Researcher: The target is an RNA 2',3'-cyclic phosphodiesterase from an Acholeplasmataceae bacterium.

Target sequence: MRIFIGIKPEDCLKEILEIQESFRSLSLPGNYTFPDNIHMTLLFLGELDEAAVSAVKVALRQIEYPRFDIHINKLKNLRDMIVLEAAREPELMELQEKVRLAVAGRDIRTDDRPFYPHITLIRQCNHRTDEPVRLKTMVREVILFSSERINNRLTYVPLFQNPFRGKDA

Starting minibinder: SKEEKLRREFRKIAREFQKKNGFHLELLLSLTRVLKAYSKEVAKNGVKNSKAQLKEFREELEKQKREFEKANQ

Computed backbone of the complex, before any changes:
């Protein structure tokens, strides 16, 4: 089971899709991320068995974190992709590290490369871009996903969600 | 159909306009919104006068360019 942990840019999804569509209007080739698959990965875990997936759920369930905002400031290339780059908000970087350490504490191999917060819009695209954007979204939960192929379509299936509490509601 | 033909002309004009003016995300977003609006209008209400509709479309693209240039002085 191919597993990752991520968040969804719920509050600015419409704007993200408009940016993606503007590239499609240029007829640029590439693998355009489906709307339901738009996300930011916090931690990629690769192939895990059922026991490991259960351990990841236990680790994620124990994380308590307040809701916080993130800012998306740039549209740019990352290798052969077009991505939206998010600012390195202290809360976002801290959450990612908490997630990584919680999973590592369950003796699950984790990726220790530096976290680069981004949202992929198009894969396999050579178009050169480096443009400012101004998007904002609240992070309200962290989600455990399985990466599955359903009806020959890449689908990110939520296996577990850990909702964050609002500040002084 | 004449509706499909007109919509293809709108797309062609928009791509040529973007190429002429270079890549600027803000401008491209506004051009894309105009293209979609005009395409939907044709799909819903048909072709009344294609020459006039193309002229209006070109004029609206030029308006978006002027607004973009004004905002980025």
């Amino acid at each position: 089971m191919r597993i990752f942990i991520g968040i969804k840019p719920e509050d600015c999804l419409k704007e993200i899709l408009e940016i993606q569509e503007s590239f499609r209007s240029l007829s640029l080739p590439g693998n355009y991320t489906f709307p339901d698959n738009i996300h930011m990965t916090l931690l990629f875990l690769g192939e895990l068995d059922e026991a490991a997936v259960s351990a990841v759920k236990v680790a994620l369930r124990q994380i308590e974190y307040p809701r916080f905002d993130i800012h998306i400031n740039k549209l740019k290339n990352l290798r052969d992709m077009i991505v939206l780059e998010a600012a390195r908000e202290p809360e976002l970087m801290e959450l990612q590290e908490k997630v990584r350490l919680a999973v590592a504490g369950r003796d699950i191999r984790t990726d220790d490369r530096p976290f680069y917060p981004h949202i992929t819009l198009i894969r396999q695209c050579n178009h050169r871009t480096d443009e400012p954007v101004r998007l904002k979204t609240m992070v309200r939960e962290v989600i455990l996903f399985s990466s599955e192929r359903i009806n020959n379509r890449l689908t990110y299936v939520p296996l577990f969600q850990n909702p964050f509490r609002g500040k002084d509601a | 159909s004449k509706e499909e033909k007109l919509r293809r002309e709108f797309r062609k004009i928009a791509r040529e306009f973007q190429k002429k003016n270079g890549f600027h995300l803000e401008l491209l977003l506004s051009l894309t919104r105009v293209l979609k609006a005009y395409s939907k209008e044709v799909a819903k209400n048909g072709v009344k006068n294609s020459k006039a509709q193309l002229k209006e479309f070109r004029e609206e693209l030029e308006k978006q360019k002027r607004e973009f240039e004004k905002a980025n002085q």

Modeller: All structures and binding changes here are computed predictions, with nothing measured in a lab.

Researcher: What does F23L do to the starting binder?

Modeller: Binder F23 sits in the loop between helices 1 and 2, against target F23, L26, T129 and E131. With leucine there, the design ranks worse and cannot be placed reliably on the target. Leucine is still hydrophobic, but probably covers less of this patch than the flat ring does. The starting design remains our template, the best so far.

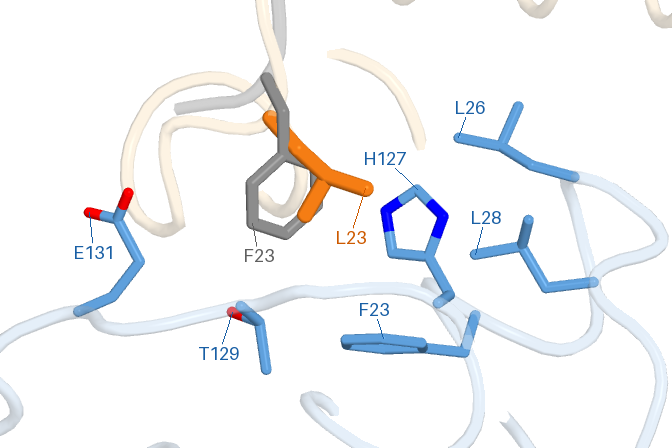
Binder F23L near target F23, L26, L28, H127, T129 and E131, with the old side chain gray, the new one orange and target residues blue. These views use one predicted model apiece and draw its polar contacts as dashes; a bond that most other predictions lack is treated as absent in the text.

Researcher: What about Q18E, V42F and N45F together?

Modeller: Q18, in helix 1, rests on target L26, while V42 and N45, in helix 2, have no lasting target contact. Predicted affinity rises, and this variant becomes the template. E18 hydrogen-bonds to target H127, a natural partner for a carboxylate, while neither phenylalanine engages the target. Binder R7 gains a salt bridge to target E21 and a hydrogen bond to S25, which binder F10 now also contacts. Helix 1 may be better seated, but no single mutation can take the credit.

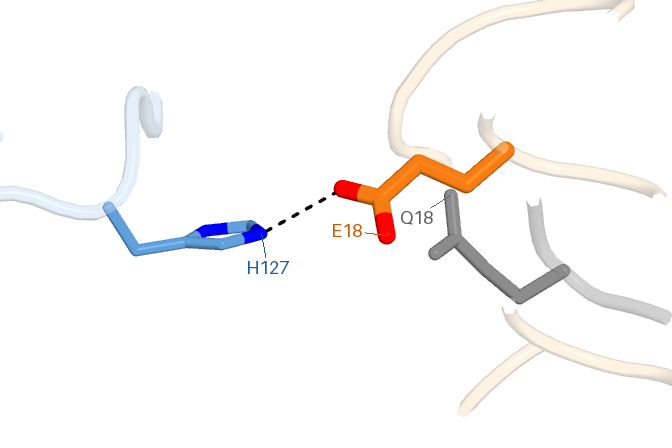
Q18E beside target H127, with the old binder laid onto the new pose.

Researcher: And L6I, R11N and E18M, all in helix 1?

Modeller: L6 makes no stable target contact, and E18 has its bond to target H127. R11 lies along target L26 and S27, hydrogen-bonding to S27 and the backbone of S25. The predicted effect is strongly negative, leaving no trustworthy pose. Asparagine may lack arginine's reach, and methionine cannot replace the carboxylate's bond, though their effects can't be separated.

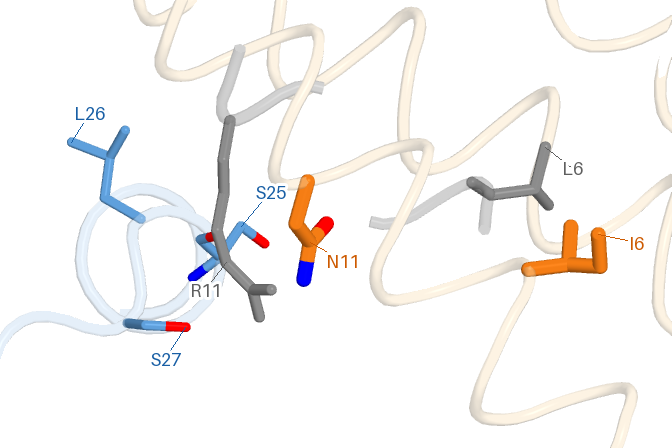
R11N and L6I near target S25, L26 and S27, with the variant laid onto the template's pose.

Researcher: Y38F removes a hydroxyl from helix 2. Does that matter?

Modeller: Y38 has no consistent contact with the target. The variant is much less likely to bind, by the model, and its placement is uncertain. The contacts don't explain this; perhaps the hydroxyl supports the binder's own fold.

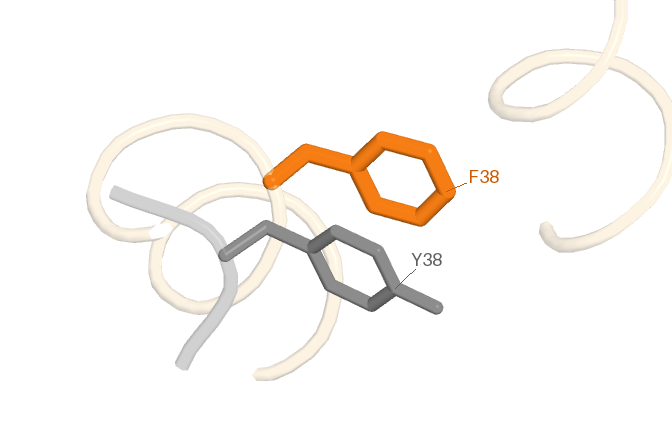
Y38F, with no target residue close enough to draw.

Researcher: How does R15Y fare?

Modeller: R15, in helix 1, hydrogen-bonds to the backbone of target L26. The mutation is computed to be very unfavorable, and no convincing complex forms. A rigid ring probably cannot reach that backbone as flexible arginine does.

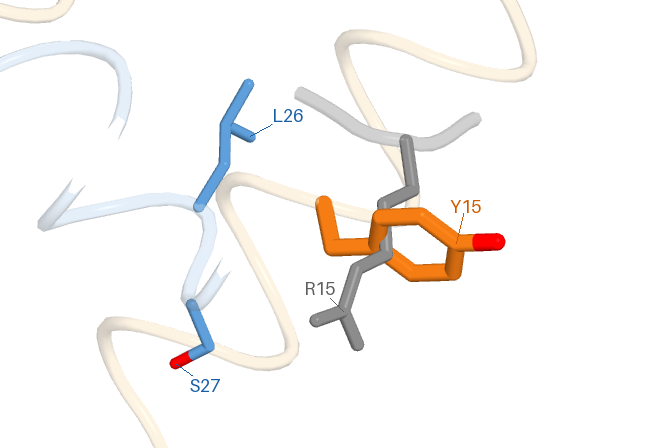
R15Y near target L26 and S27, with the variant laid onto the template's pose.

Researcher: What happens with L25Y in helix 2?

Modeller: Binder L25 nestles against target strand residues L75 and E131, and its backbone hydrogen-bonds to E131. Predicted affinity falls sharply, with no dependable pose. Tyrosine may be too bulky to let the backbones approach each other.

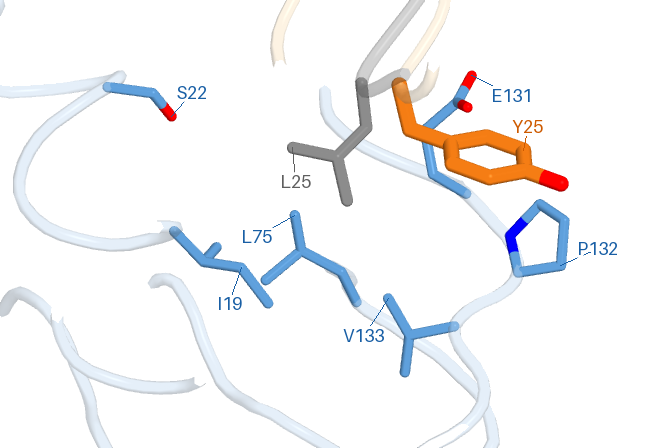
L25Y among target I19, S22, L75, E131, P132 and V133, with the variant laid onto the template's pose.

Researcher: Suppose we combine E18Q, L28V and T32F.

Modeller: E18 bonds to target H127. In helix 2, binder L28 touches target S22 and L26, and T32 touches S22. This variant ranks worse. Q18 returns to target L26, V28 keeps only L26, and F32 spreads over target E18, E21, S22 and S25. Meanwhile, binder R7 loses its bonds to target E21 and S25, and F10 leaves S25. The new ring may displace helix 1, though reverting position 18 or shortening 28 could also contribute.

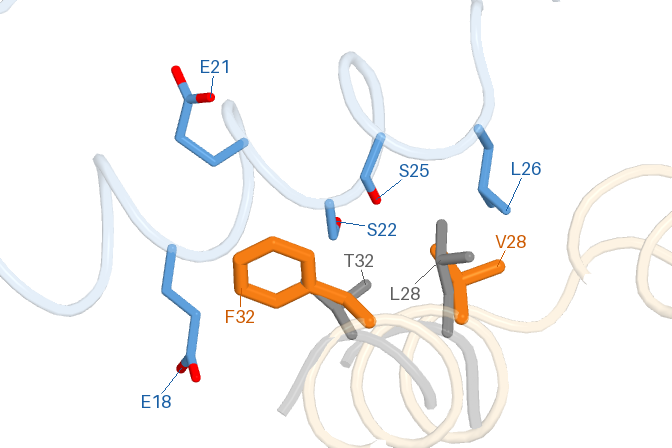
T32F and L28V facing target E18, E21, S22, S25 and L26.

Researcher: What about R11I on its own?

Modeller: It replaces the arginine that lies over target L26 and bonds to S27 and the S25 backbone. The predicted effect is negative. Isoleucine only grazes those residues, and its side chain cannot hydrogen-bond, which probably loosens helix 1. Binder R7 and F10 lose their hold around target E21 and S25. New contacts from binder F23 to target T129, and from T32 and L35 to target S25, apparently don't compensate.

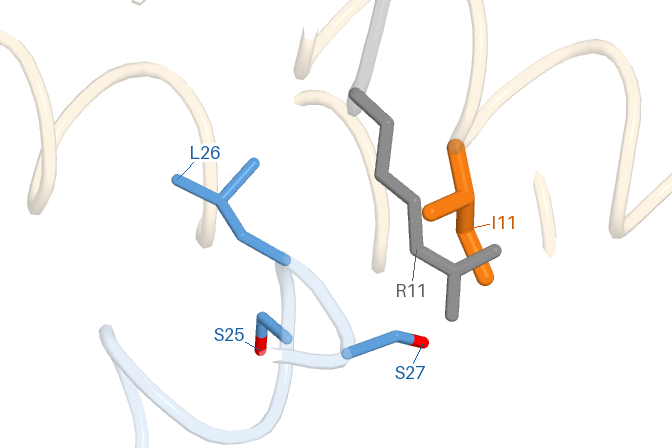
R11I beside target S25, L26 and S27.

Researcher: How do F10L, L28P and T32D do together?

Modeller: Binder F10 covers target S25 and L26, L28 meets S22 and L26, and T32 meets S22. The design ranks far worse, without a credible pose. Proline likely disrupts helix 2, aspartate brings negative charge near target E21, and leucine offers less surface than the ring. Any of these could contribute.

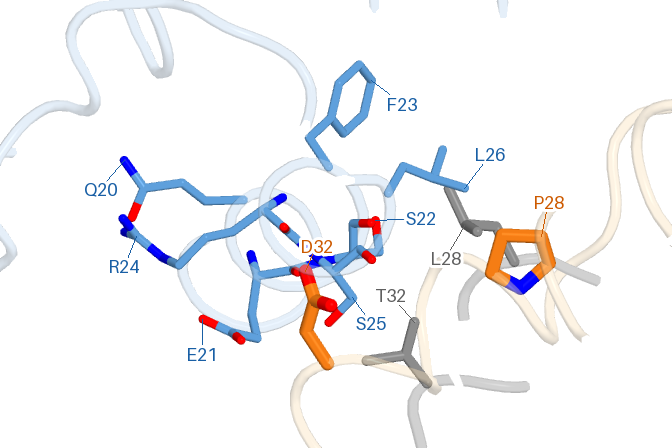
L28P and T32D facing target Q20 through L26, with the variant laid onto the template's pose.

Researcher: And F23Y, adding a hydroxyl to the loop's ring?

Modeller: In this template, binder F23 lies against target F23, H127 and E131. Predicted affinity drops steeply, and the binder's position becomes doubtful. The hydroxyl may be crowded or buried without a partner. Taken with F23L, this suggests a site sensitive to both shape and polarity.

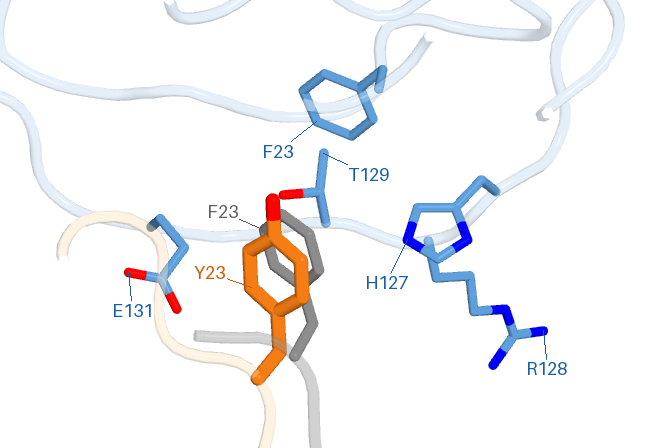
Binder F23Y near target F23, H127, R128, T129 and E131.

Researcher: What does A14F do in helix 1?

Modeller: A14 just brushes target L26. The mutation is computed to be highly favorable, so it is carried into the new template. F14 sits firmly against L26, probably burying hydrophobic surface that alanine's methyl left open. The gain comes even though binder R15 loses its bond to the L26 backbone, E18 loses its bond to target H127, and L29 leaves target E18.

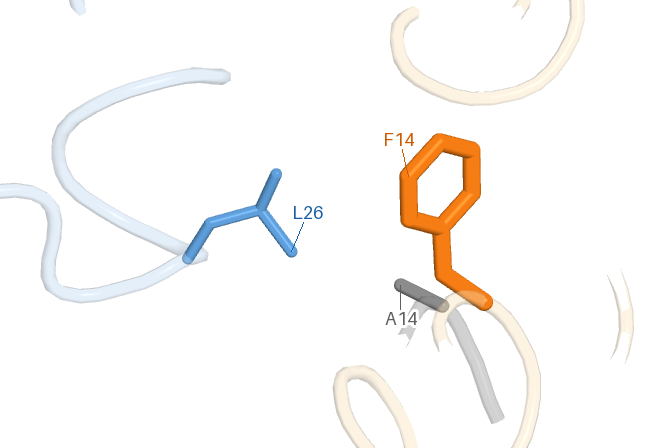
A14F beside target L26.

Researcher: What about F23M, L28F and L29K?

Modeller: Binder F23 touches target F23, H127 and E131. L28 now touches target S22, F23 and L26, and L29 rests on I19. The variant is far less likely to bind, by the model, and finds no reliable pose. Methionine gives up the ring, F28 may crowd the target helix, and lysine puts a charge beside hydrophobic I19. Their shares are unknown.

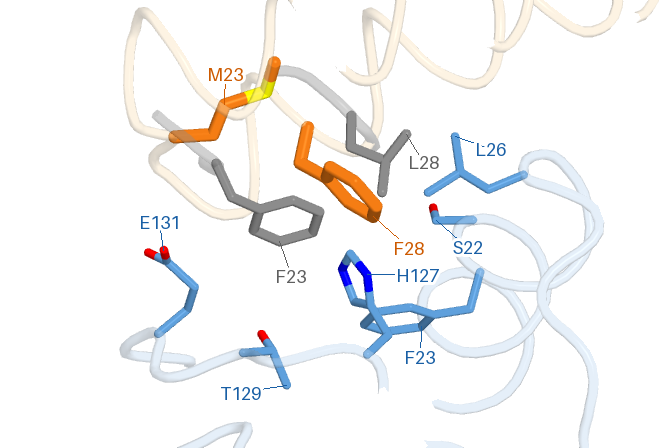
L28F and F23M near target S22, F23, L26, H127, T129 and E131.

Researcher: And F23Q, L25Y and R33H?

Modeller: Binder F23 contacts target F23, H127 and E131, and L25 holds L75 and E131. R33, in helix 2, forms a salt bridge with target E18. The predicted effect is heavily negative, with the docking unresolved. L25Y was already unfavorable alone, so this says little about polar glutamine at 23 or the shorter, mostly neutral histidine at 33.

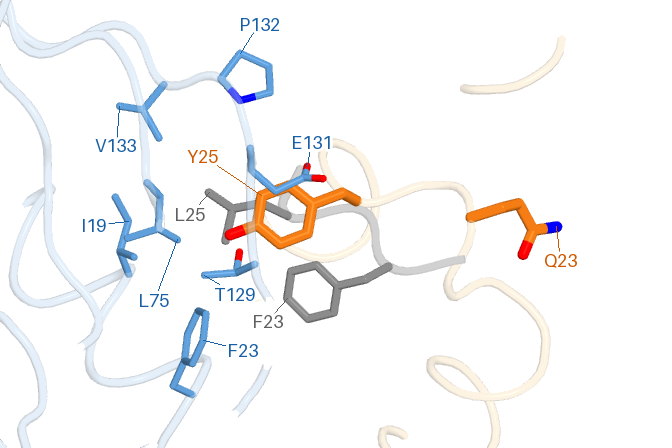
L25Y and F23Q near target I19, F23, L75, T129, E131, P132 and V133, with the variant laid onto the template's pose.

Researcher: R11K keeps the positive charge. How does it rank?

Modeller: R11 currently leans on target L26 and hydrogen-bonds to S27. The lysine variant ranks much worse. K11 only skims target S25 and S27, and binder F10 comes off S25 and L26, although F14 gains S25 and E18 gains L26. Since isoleucine also lost ground, the site seems to need the reach and hydrogen bonding of arginine's broad guanidinium group.

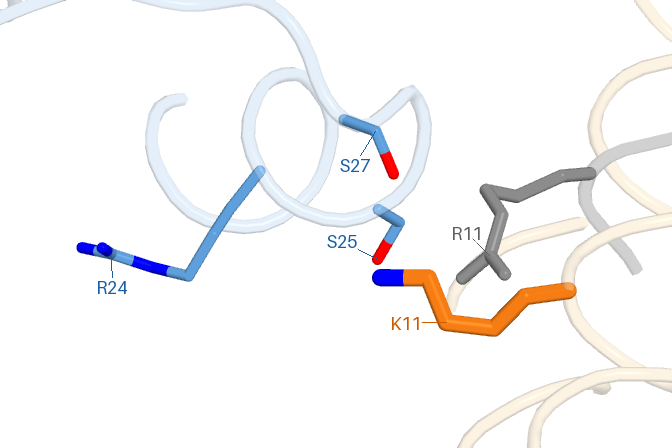
R11K near target R24, S25 and S27, with the old binder laid onto the new pose.

Researcher: What does R15Y do with F14 beside it?

Modeller: Here R15 lies against target L26 without the backbone bond. Predicted affinity falls a long way, and the pose is uncertain. That bond therefore can't be the whole explanation for the earlier result; tyrosine may simply fit this edge poorly.

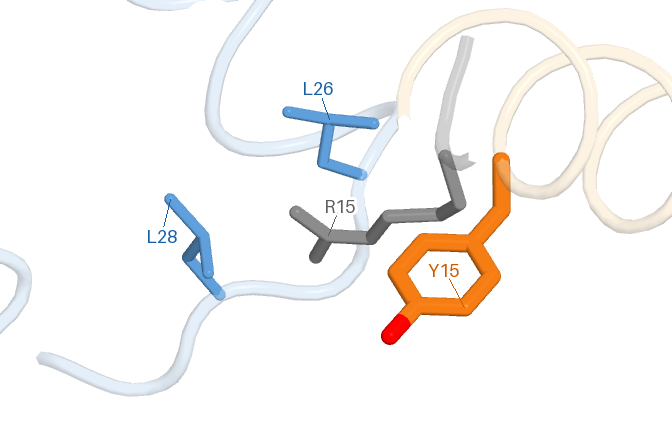
R15Y near target L26 and L28, with the variant laid onto the template's pose.

Researcher: What about F42A in helix 2?

Modeller: F42 makes no persistent target contact. Trimming it is computed to be very unfavorable. A42 doesn't engage the target either, yet binder F10 leaves target S25 and L26, and R11 leaves L26, while F14 gains S25 and E18 gains L26. The ring may brace the binder's helices and so position helix 1 indirectly.

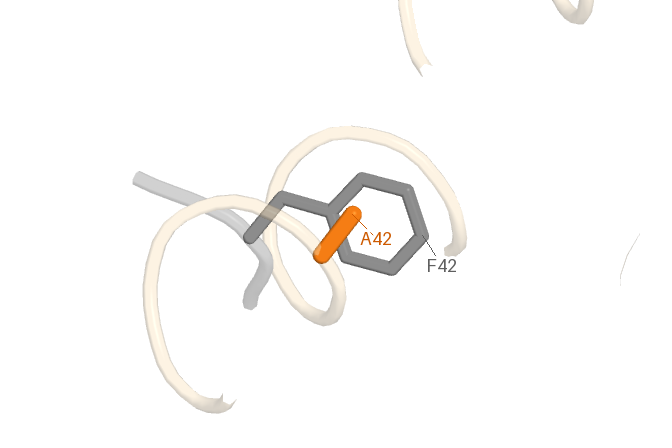
F42A, with no target residue near enough to show.

Researcher: How about L25F, L28M and L35Y, all in helix 2?

Modeller: Binder L25 holds target L75 and E131, L28 contacts S22, F23 and L26, and L35 lightly touches S25. The variant ranks far worse and has no well-supported pose. A ring at 25 may be too large, as tyrosine seemed to be, but the other mutations could share the blame.

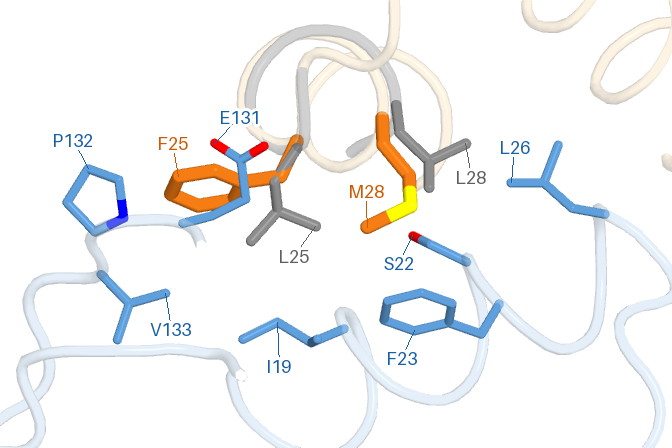
L25F and L28M near target I19, S22, F23, L26, E131, P132 and V133.

Researcher: And H24K in the loop?

Modeller: H24 makes only slight contact with target E131. The design becomes much less likely to bind, by the model. K24 remains just as marginal, forming no salt bridge. Binder F10 loses target S25 and L26, and R11 loses L26, while F14 gains S25, E18 gains L26, and L29 regains target E18. The local contact doesn't explain the loss; histidine may help shape the loop.

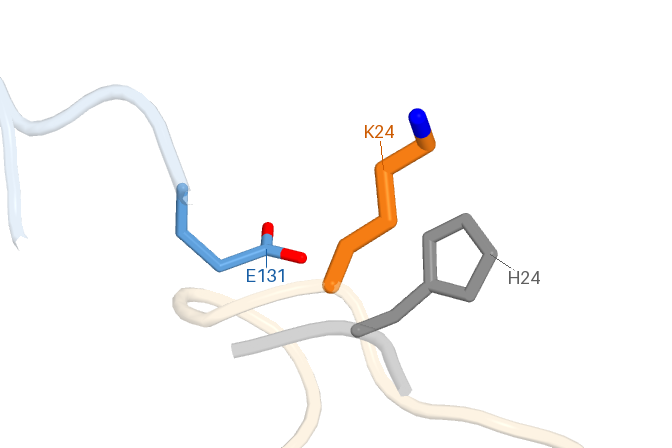
H24K beside target E131.

Researcher: Which design is best overall?

Modeller: The template carrying A14F, Q18E, V42F and N45F. It ranks far better than the start, and its interface is predicted with confidence.

Its sequence: SKEEKLRREFRKIFREFEKKNGFHLELLLSLTRVLKAYSKEFAKFGVKNSKAQLKEFREELEKQKREFEKANQ

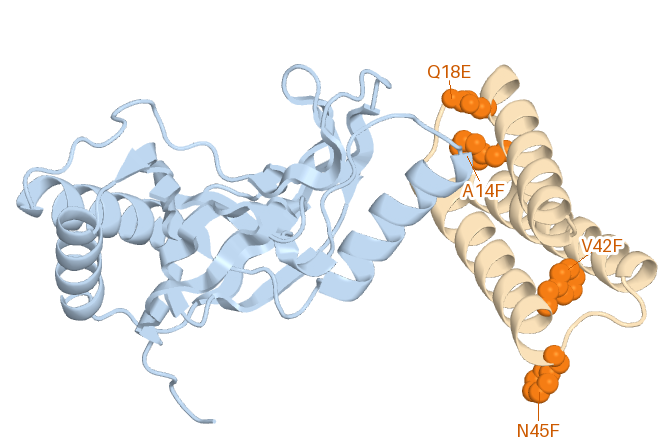
The final complex, with the target pale blue, the binder pale orange and side chains that differ from the start as orange spheres.

Researcher: So what does this target want from a binder?

Modeller: The predictions favor hydrophobic cover around target L26, supplied by binder F10, F14, R15 and L28, with the clearest gain from the ring at 14. They favor arginine at 11, bonding to target S27, phenylalanine at 23 against target F23, H127 and E131, and leucine at 25, against L75 with its backbone bonded to E131.

Along the target helix, the best design keeps L29 on I19, the small T32 on S22, and R33 paired with target E18, although these positions were changed only in combinations.

The predictions argue against tyrosine at 15, 23 or 25, leucine at 23, and lysine or isoleucine at 11. They also favor keeping H24, Y38 and F42, which seem to matter despite little or no direct contact with the target.